# Designing a minibinder against a NUDIX domain-containing protein

The target was a NUDIX domain-containing protein from unclassified Caldilineaceae.

Target sequence: MARLRYVTGGGVVVCMDQVVLLDRPSRQEIRLPKGHVEPGEEPEVAARRETAEETGFADLRLLAGLGVQTVKFEYLNKRVRRTEHWFLYQLGSAVRQGRPPEDERQFRTMWRPWALARDLLTFEAERRILAEAILVWRKLQARA

Starting minibinder sequence: EISEEIRDEVRVVAALLFLRIRERARDSSRGRRRRRRRSRSAVTSLVLRFFFAQLRSTNRRYGPPSERDVRSLFRLFIEAIASLRRRAAQ

Computed backbone of the complex, before any changes:
Amino acid sequence: MARLRYVTGGGVVVCMDQVVLLDRPSRQEIRLPKGHVEPGEEPEVAARRETAEETGFADLRLLAGLGVQTVKFEYLNKRVRRTEHWFLYQLGSAVRQGRPPEDERQFRTMWRPWALARDLLTFEAERRILAEAILVWRKLQARA
Amino acid sequence: EISEEIRDEVRVVAALLFLRIRERARDSSRGRRRRRRRSRSAVTSLVLRFFFAQLRSTNRRYGPPSERDVRSLFRLFIEAIASLRRRAAQ
Repeated sequence: MARLRYVTGGGVVVCMDQVVLLDRPSRQEIRLPKGHVEPGEEPEVAARRETAEETGFADLRLLAGLGVQTVKFEYLNKRVRRTEHWFLYQLGSAVRQGRPPEDERQFRTMWRPWALARDLLTFEAERRILAEAILVWRKLQARA
Repeated sequence: EISEEIRDEVRVVAALLFLRIRERARDSSRGRRRRRRRSRSAVTSLVLRFFFAQLRSTNRRYGPPSERDVRSLFRLFIEAIASLRRRAAQ
């Protein structure tokens, strides 16, 4: 069975007690922003770029890395290993840049409180990332 | 009618404004000249700046809104700020 490996960067964007999610109605999925890390691109650069492209929020202030998660699954008779780099961002401005037309059609943005956001996410791997993000964010708020 | 996406964005703009106002209040606890930043004129200017920035973003994406829609967005914006203030007072 063939192997497929790739790397993604993704973002958790927070404003007070809320985070942004992506509603993808065509697939009945609710997701965190993420996309492929391109050749020569650093994971945090990819996470920032993909988050801005998918949500339109480009004023993103890095608060912390959320670590690396490995997701394994089978797809079309391939063993897939996806290495996901996740980052926590503070929203700096709610003014949205234009999104690529495909992202605009595919995704609606929504803001939800942390607890609701975690339960709304379709995939357990992303629920785990949000759970880590909540803990990190709370620690940072306690120090501020 | 104003989409849920736009309504969410207005609430986020209100949250950013609330954080800005709270940040100014913390800074003013350190000295007298920070008290000048609590004037109604300064807060009003900030409120209008945040609202008009959101309105420009909405206009760019969806075209000019009707007068009714502008009033509805402003009402939502003000209520979102009031809600945040109520939660902070608990």

All structures and binding outcomes here were computed, not measured.

## 1. D8E and L19M

With D8E and L19M, both in the binder's first helix, predicted affinity was lower than for the starting design. Binder D8 had formed a hydrogen bond to the backbone of target W111 and a salt bridge with target R112, while binder L19 lay against target M16. The variant could not be placed reliably. Glutamate keeps aspartate's charge but reaches farther, which may have spoiled the polar geometry, although either change could have been responsible.

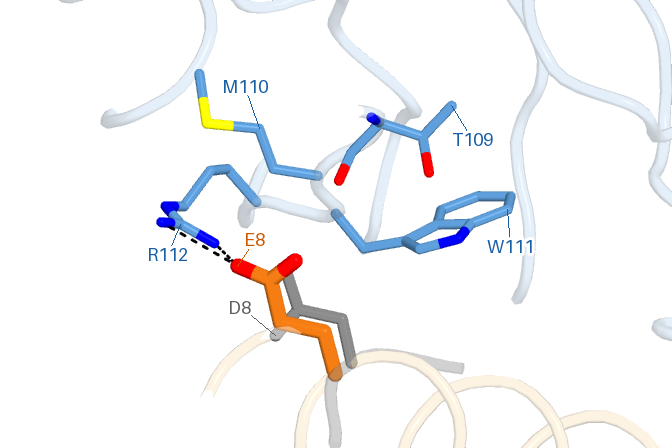
D8E, with the old side chain in gray, the new one in orange, and target T109, M110, W111 and R112 in blue. Throughout, dashed lines are the polar contacts of just the one model drawn; a bond that most other predictions lack is treated as absent in the text.

## 2. D8E and L84D

Pairing D8E with L84D gave a poorer predicted binder than the starting design. Binder L84, in the third helix, had only grazed target M16, and the new contacts were uncertain. A carboxylate is an unfavorable neighbor for a nonpolar methionine. Suspicion also fell on D8E, shared with the previous variant, but it was never tested alone.

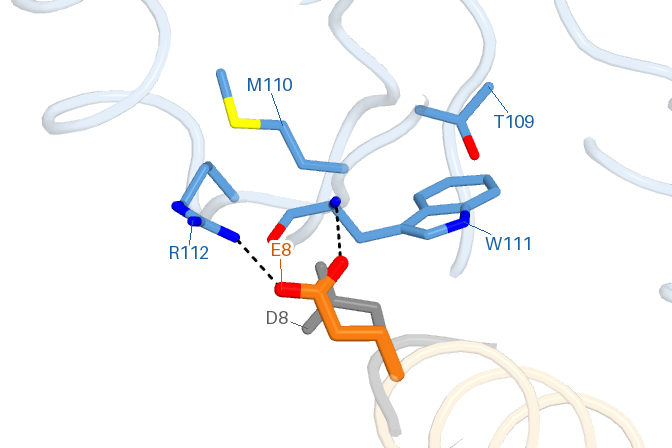
D8E beside target T109, M110, W111 and R112.

## 3. L16Y and L84K

L16Y and L84K together were predicted to weaken binding, so the starting design remained the running best. Binder L16, in the first helix, had nestled among target C15, L91, S93 and A94, whereas binder L84 just brushed target M16. No dependable binding arrangement emerged. Tyrosine may have been too bulky or polar for the leucine's site, though its effect could not be separated from the lysine's.

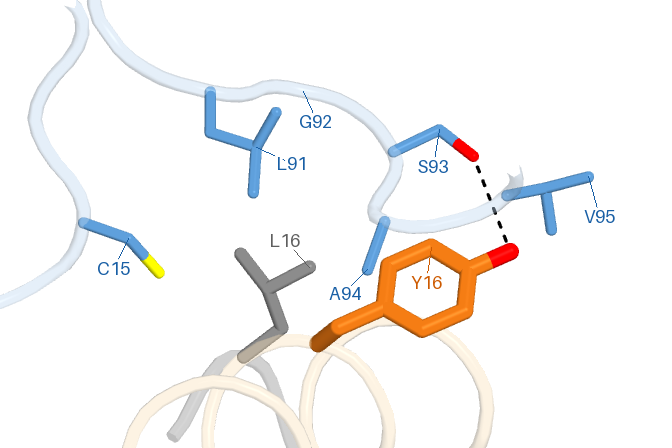
L16Y among target C15, L91, G92, S93, A94 and V95.

## 4. R68E

The single change R68E came out ahead in the prediction and was carried forward. Neither arginine nor glutamate at this third-helix position held a lasting contact with the target, but elsewhere binder D8 gained packing against target W111. Reversing a charge might have eased repulsion within this arginine-rich binder or toward the target's arginines. The local contacts did not explain the gain.

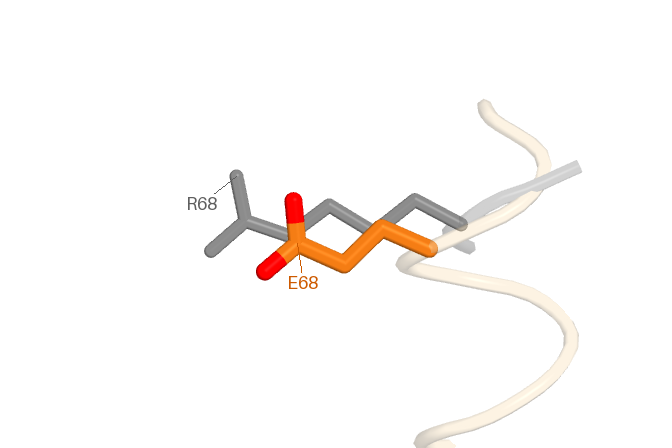
R68E, with no target residue near enough to be drawn.

## 5. E9I

Predicted affinity was far lower with E9I than for the running best. Binder E9, in the first helix, had rested against target R96 and formed a salt bridge with it. The isoleucine variant had no trustworthy placement. A branched hydrocarbon offers neither charge nor side-chain hydrogen bonds, so it probably suited the polar surroundings of this loop arginine badly.

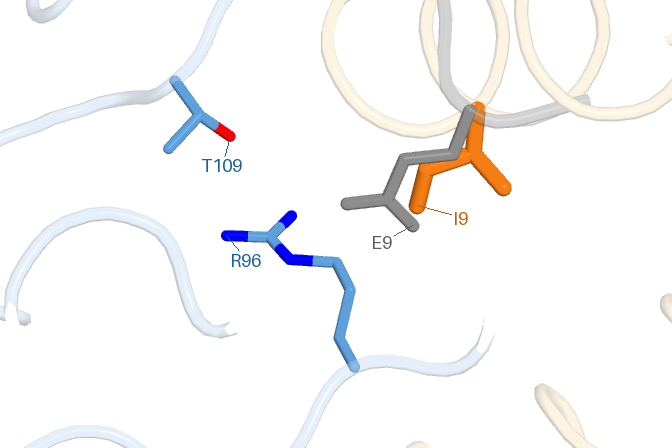
E9I near target R96 and T109.

## 6. A53R and I81L

A53R with I81L made a far better predicted binder, which became the running best. In the second helix, binder A53 had made no persistent contact, but R53 reached target V95, and its neighbor Q54 gained packing against target A94. Binder position 81, in the third helix, had no stable target contact before or after. Arginine's long aliphatic stem can cover a valine, so closer engagement of this target loop was a plausible cause, though I81L may have helped within the binder.

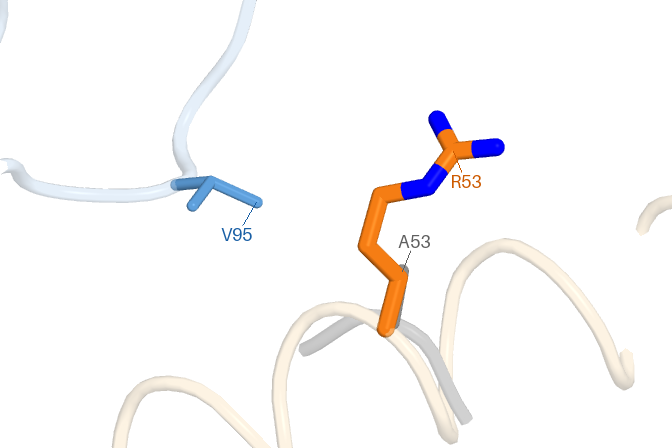
A53R next to target V95.

## 7. A15S and R61Q

The variant carrying A15S and R61Q came out far behind in the prediction. Binder A15, in the first helix, had touched target M16, and binder R61, in the second, had leaned on target R96 despite their shared positive charge. The new interface could not be modelled with confidence. Serine may have put a hydroxyl against a nonpolar surface, or glutamine may have failed to replace arginine's packing.

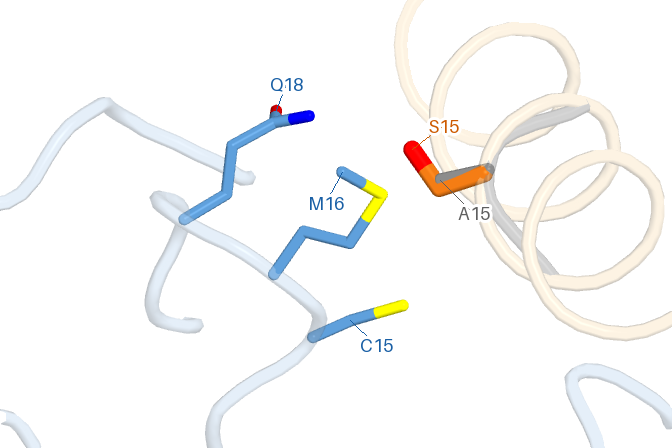
A15S near target C15, M16 and Q18.

## 8. E5Q

On its own, E5Q was predicted to weaken binding greatly. Binder E5, early in the first helix, had formed salt bridges with target R96 and R99 and hydrogen bonds with both the side chain and backbone of target T109. With glutamine, the binder's position became uncertain. Because glutamine is nearly the same size as glutamate but neutral, the result suggested that the negative charge held this network together.

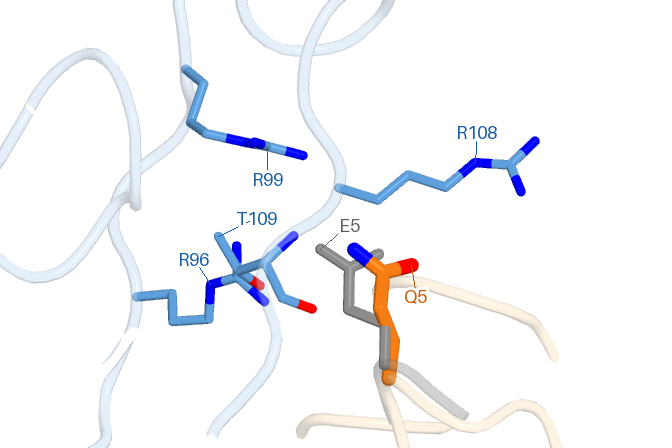
E5Q among target R96, R99, R108 and T109.

## 9. L19Q and R53E

L19Q and R53E produced a far poorer predicted binder than the running best. Binder Q19 still lay against target M16, as leucine had, but binder E53 lost the arginine's contact with target V95. That loss fitted a useful role for R53. However, a retained contact is not necessarily an equally good one, and a polar amide beside methionine may also have carried a cost.

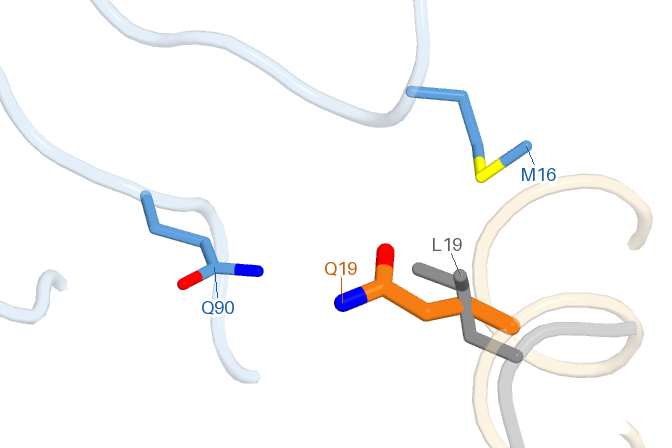
L19Q with target M16 and Q90.

## 10. R61K

R61K left predicted affinity much lower. Binder R61 had sat against target R96, and the lysine variant yielded no reliable complex. Both side chains are positive, so charge alone could not account for the difference. Arginine's flat guanidinium group can stack with another despite their repulsion, and lysine may have lacked the shape for such a contact.

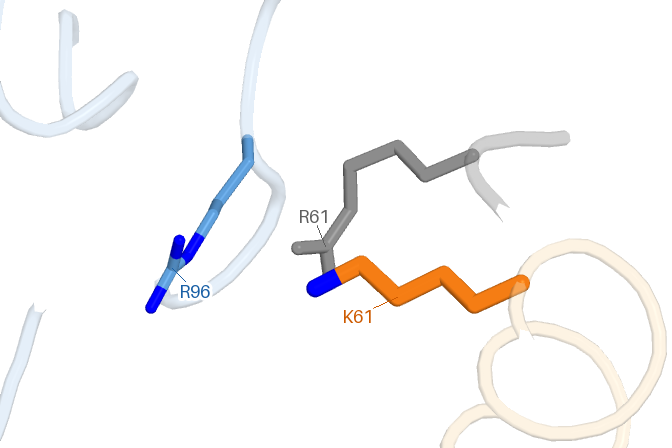
R61K beside target R96.

## 11. V12W

With V12W, the design fell far behind the running best in the prediction. Binder V12, in the first helix, had fitted against C15 and W111, both on target strands. Where the tryptophan would settle remained unclear. Its large ring system probably overfilled a space that suited valine, since a hydrophobic side chain helps only where there is room for it.

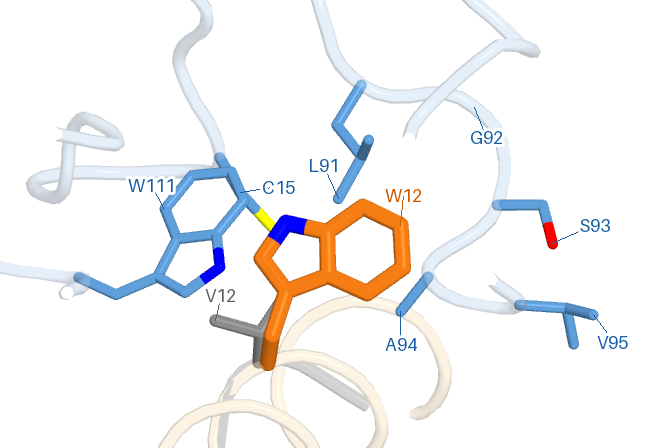
V12W, overlaid on the earlier design's pose, with target C15, L91, A94 and W111 among the residues drawn.

## 12. V12T and Y62F

The combination of V12T and Y62F was predicted to weaken binding sharply. Binder V12 had contacted target C15 and W111, while binder Y62, in the second helix, only skimmed target R96 and E104. No convincing placement was found. Threonine resembles valine in shape but swaps a methyl for a hydroxyl, which is costly to bury. That was a plausible explanation, although removing the tyrosine's hydroxyl could also have mattered.

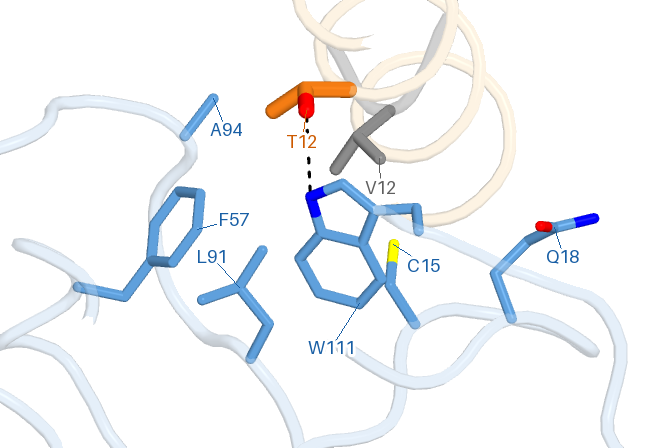
V12T among target C15, Q18, F57, L91, A94 and W111.

## 13. L19G and R87M

After L19G and R87M, predicted affinity was far lower. Binder L19 had covered part of target M16. Binder R87, in the third helix, had paired with target D17 in the starting design but had no regular partner in the running best. The variant's contacts were unresolved. Glycine seemed the likelier cause, because it both removes a packing side chain and tends to destabilize a helix.

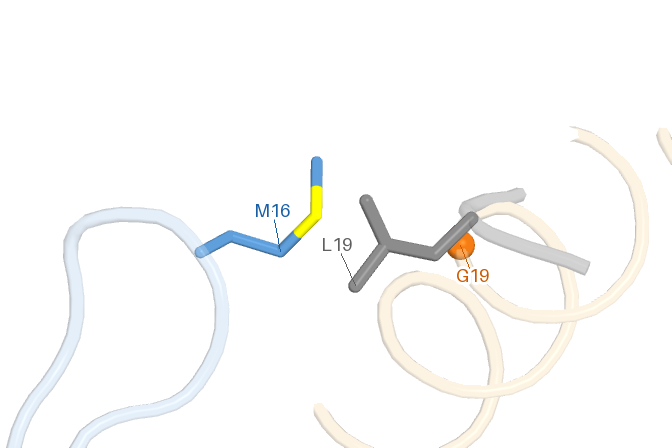
L19G next to target M16.

## 14. E9R and F18W

E9R with F18W came out about level in the prediction, and neither change was kept. In the first helix, binder W18 met target M16 as phenylalanine had. Binder R9 gave up the salt bridge and brought a like charge near target R96, yet it packed against target F57 and R96 and donated a hydrogen bond to the backbone of target A94.

Contacts from the second helix shifted too. Binder Q54 gained a hydrogen bond to target S93, and backbone-to-backbone hydrogen bonds linked binder Q54 to target V95 and binder R56 to target R96. Binder R53 and Q54 lost their packing against target V95 and A94, respectively, and the charge of binder R61 no longer sat close to target R96. The gains may have offset the losses, suggesting that the E9 salt bridge was replaceable.

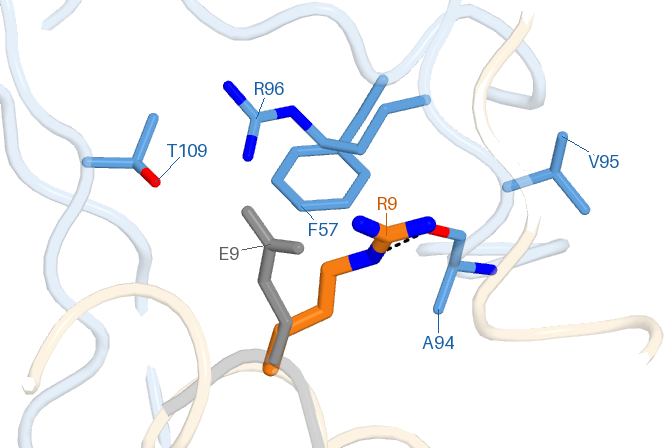
E9R among target F57, A94, V95, R96 and T109.

## 15. E5A and L84A

The double change E5A and L84A gave a much poorer predicted binder. Binder E5 had engaged target R96, R99 and T109, and binder L84 by now rested against target M16. The variant could not be positioned with any certainty. Alanine cannot supply the glutamate's polar network, which probably mattered given the E5Q result, but trimming the leucine may have added to the loss.

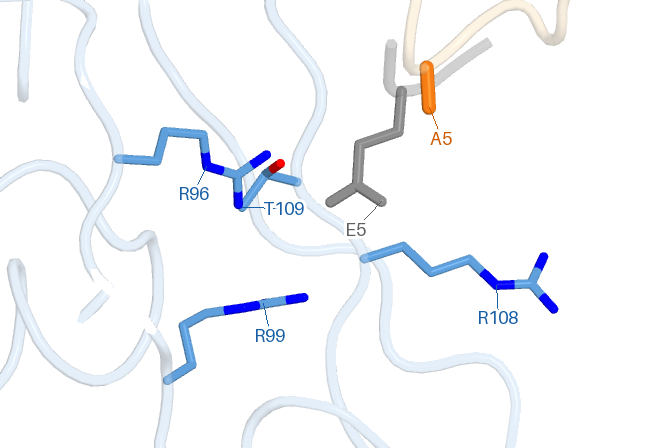
E5A near target R96, R99, R108 and T109.

## 16. V13A and A15M

V13A and A15M, both in the first helix, were predicted to strengthen binding, and this variant became the running best. Binder position 13 made only glancing contact with target A94 before and after. Binder A15 had packed against target M16 alone, whereas M15 spread across target C15, M16 and Q18, and binder V12 added a contact with target A94. Flexible, nonpolar methionine probably filled unused space, though the smaller residue at position 13 may have helped the helix settle.

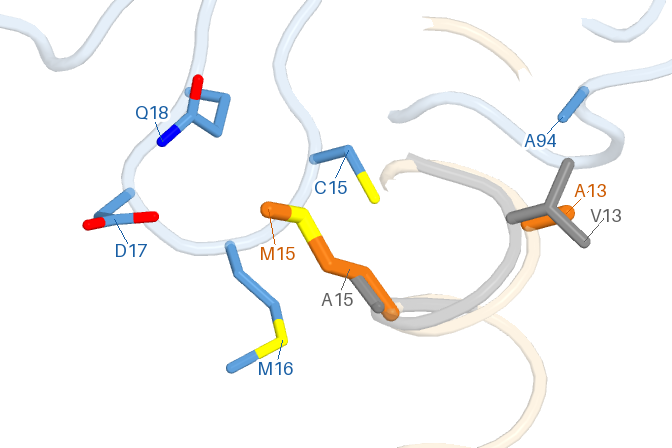
A15M and V13A with target C15, M16, D17, Q18 and A94.

## 17. E9M and S57L

E9M together with S57L came out far behind the new running best in the prediction. Binder E9 had formed its salt bridge with target R96, and binder S57, in the second helix, had lain against target V95. The replacements had no dependable contacts to inspect. Like isoleucine, methionine lacks the strong polar interactions that glutamate or arginine could offer at position 9. Leucine may also have crowded the target loop.

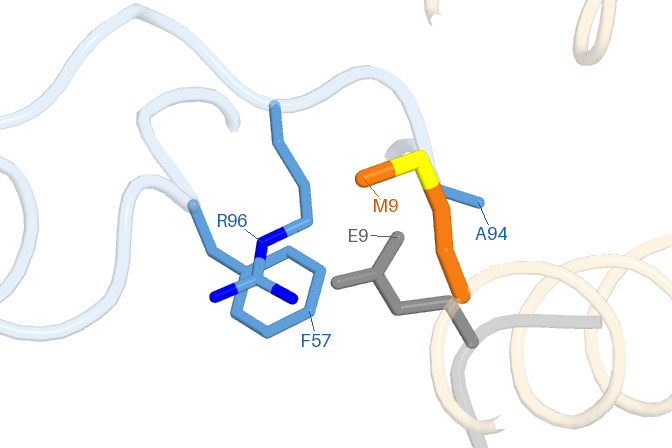
E9M beside target F57, A94 and R96.

## 18. E5I and M15R

For the variant with E5I and M15R, predicted affinity was much lower. Besides its salt bridges and hydrogen bonds, binder E5 had packed against target R108 and T109, while binder M15 covered target C15, M16 and Q18. The resulting complex was too uncertain to interpret. Losing the carboxylate or adding a charge to a largely nonpolar patch could each have explained the drop.

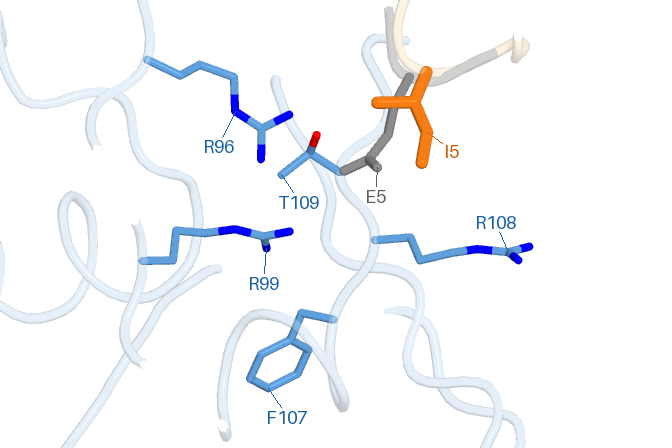
E5I among target R96, R99, F107, R108 and T109.

## 19. E5G and L84I

E5G and L84I were predicted to weaken binding severely, leaving the running best unchanged. Binder E5 had tied the first helix to target R96, R99 and T109, and binder L84 had adjoined target M16. No clear binding mode appeared. Glycine removed the acidic side chain and may have loosened the helix, while isoleucine's different branching could have disturbed the methionine contact.

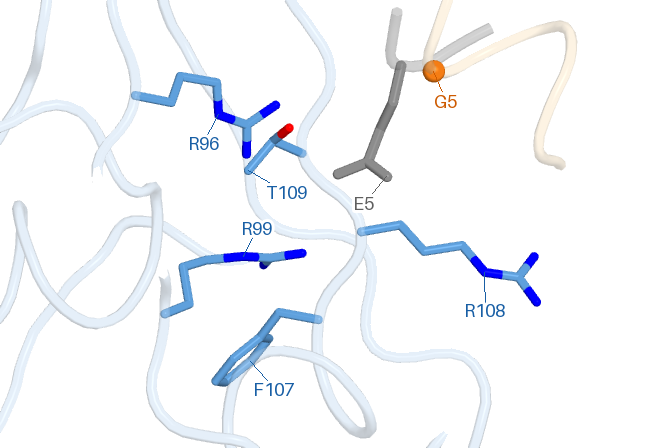
E5G with target R96, R99, F107, R108 and T109.

## The final design and what this target wants

The best design overall was variant 16, which carried V13A, A15M, A53R, R68E and I81L. It was a far better predicted binder than the starting design, and its interface was modelled with confidence.

Final sequence: EISEEIRDEVRVAAMLLFLRIRERARDSSRGRRRRRRRSRSAVTSLVLRFFFRQLRSTNRRYGPPSEEDVRSLFRLFIEALASLRRRAAQ

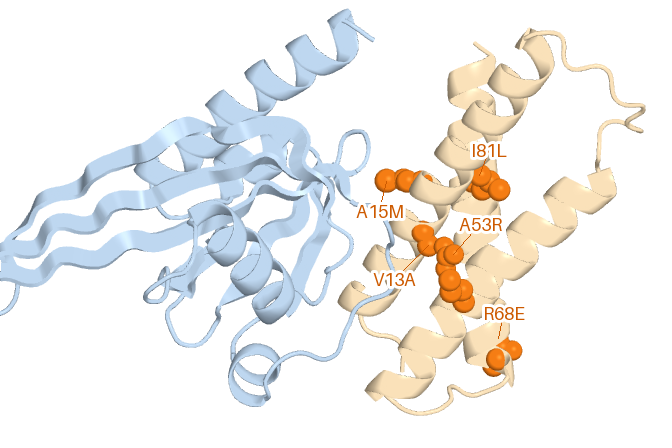
The whole final complex, with the target in pale blue, the binder in pale orange, and side chains that differ from the start as orange spheres.

The predictions favored an acidic start to the binder's first helix. The clearest case was E5, facing target R96, R99 and T109, where even glutamine was a poor substitute. Binder D8 engaged target W111 and R112, and lengthening it was disfavored, though only in paired changes. Binder position 9 appeared to need a long polar side chain, with glutamate retained and arginine tolerated alongside F18W.

Farther along, the predictions favored nonpolar side chains of fitting size. Binder V12 and L16 covered the patch formed by target C15, L91, A94 and W111, while binder M15, F18, L19 and L84 surrounded target M16. From the second helix, binder R53, Q54, S57 and R61 lined the target loop from A94 to R96, with arginine strongly preferred to lysine at position 61. Away from the interface, glutamate was preferred to arginine at binder position 68.

The predictions argued most directly against neutralizing binder E5, putting isoleucine at position 9, enlarging V12 to tryptophan, and treating lysine as equivalent to R61. More tentatively, because those changes came in pairs, they also disfavored polar or charged substitutions facing the target's nonpolar patches, and stripping away the leucines beside target M16.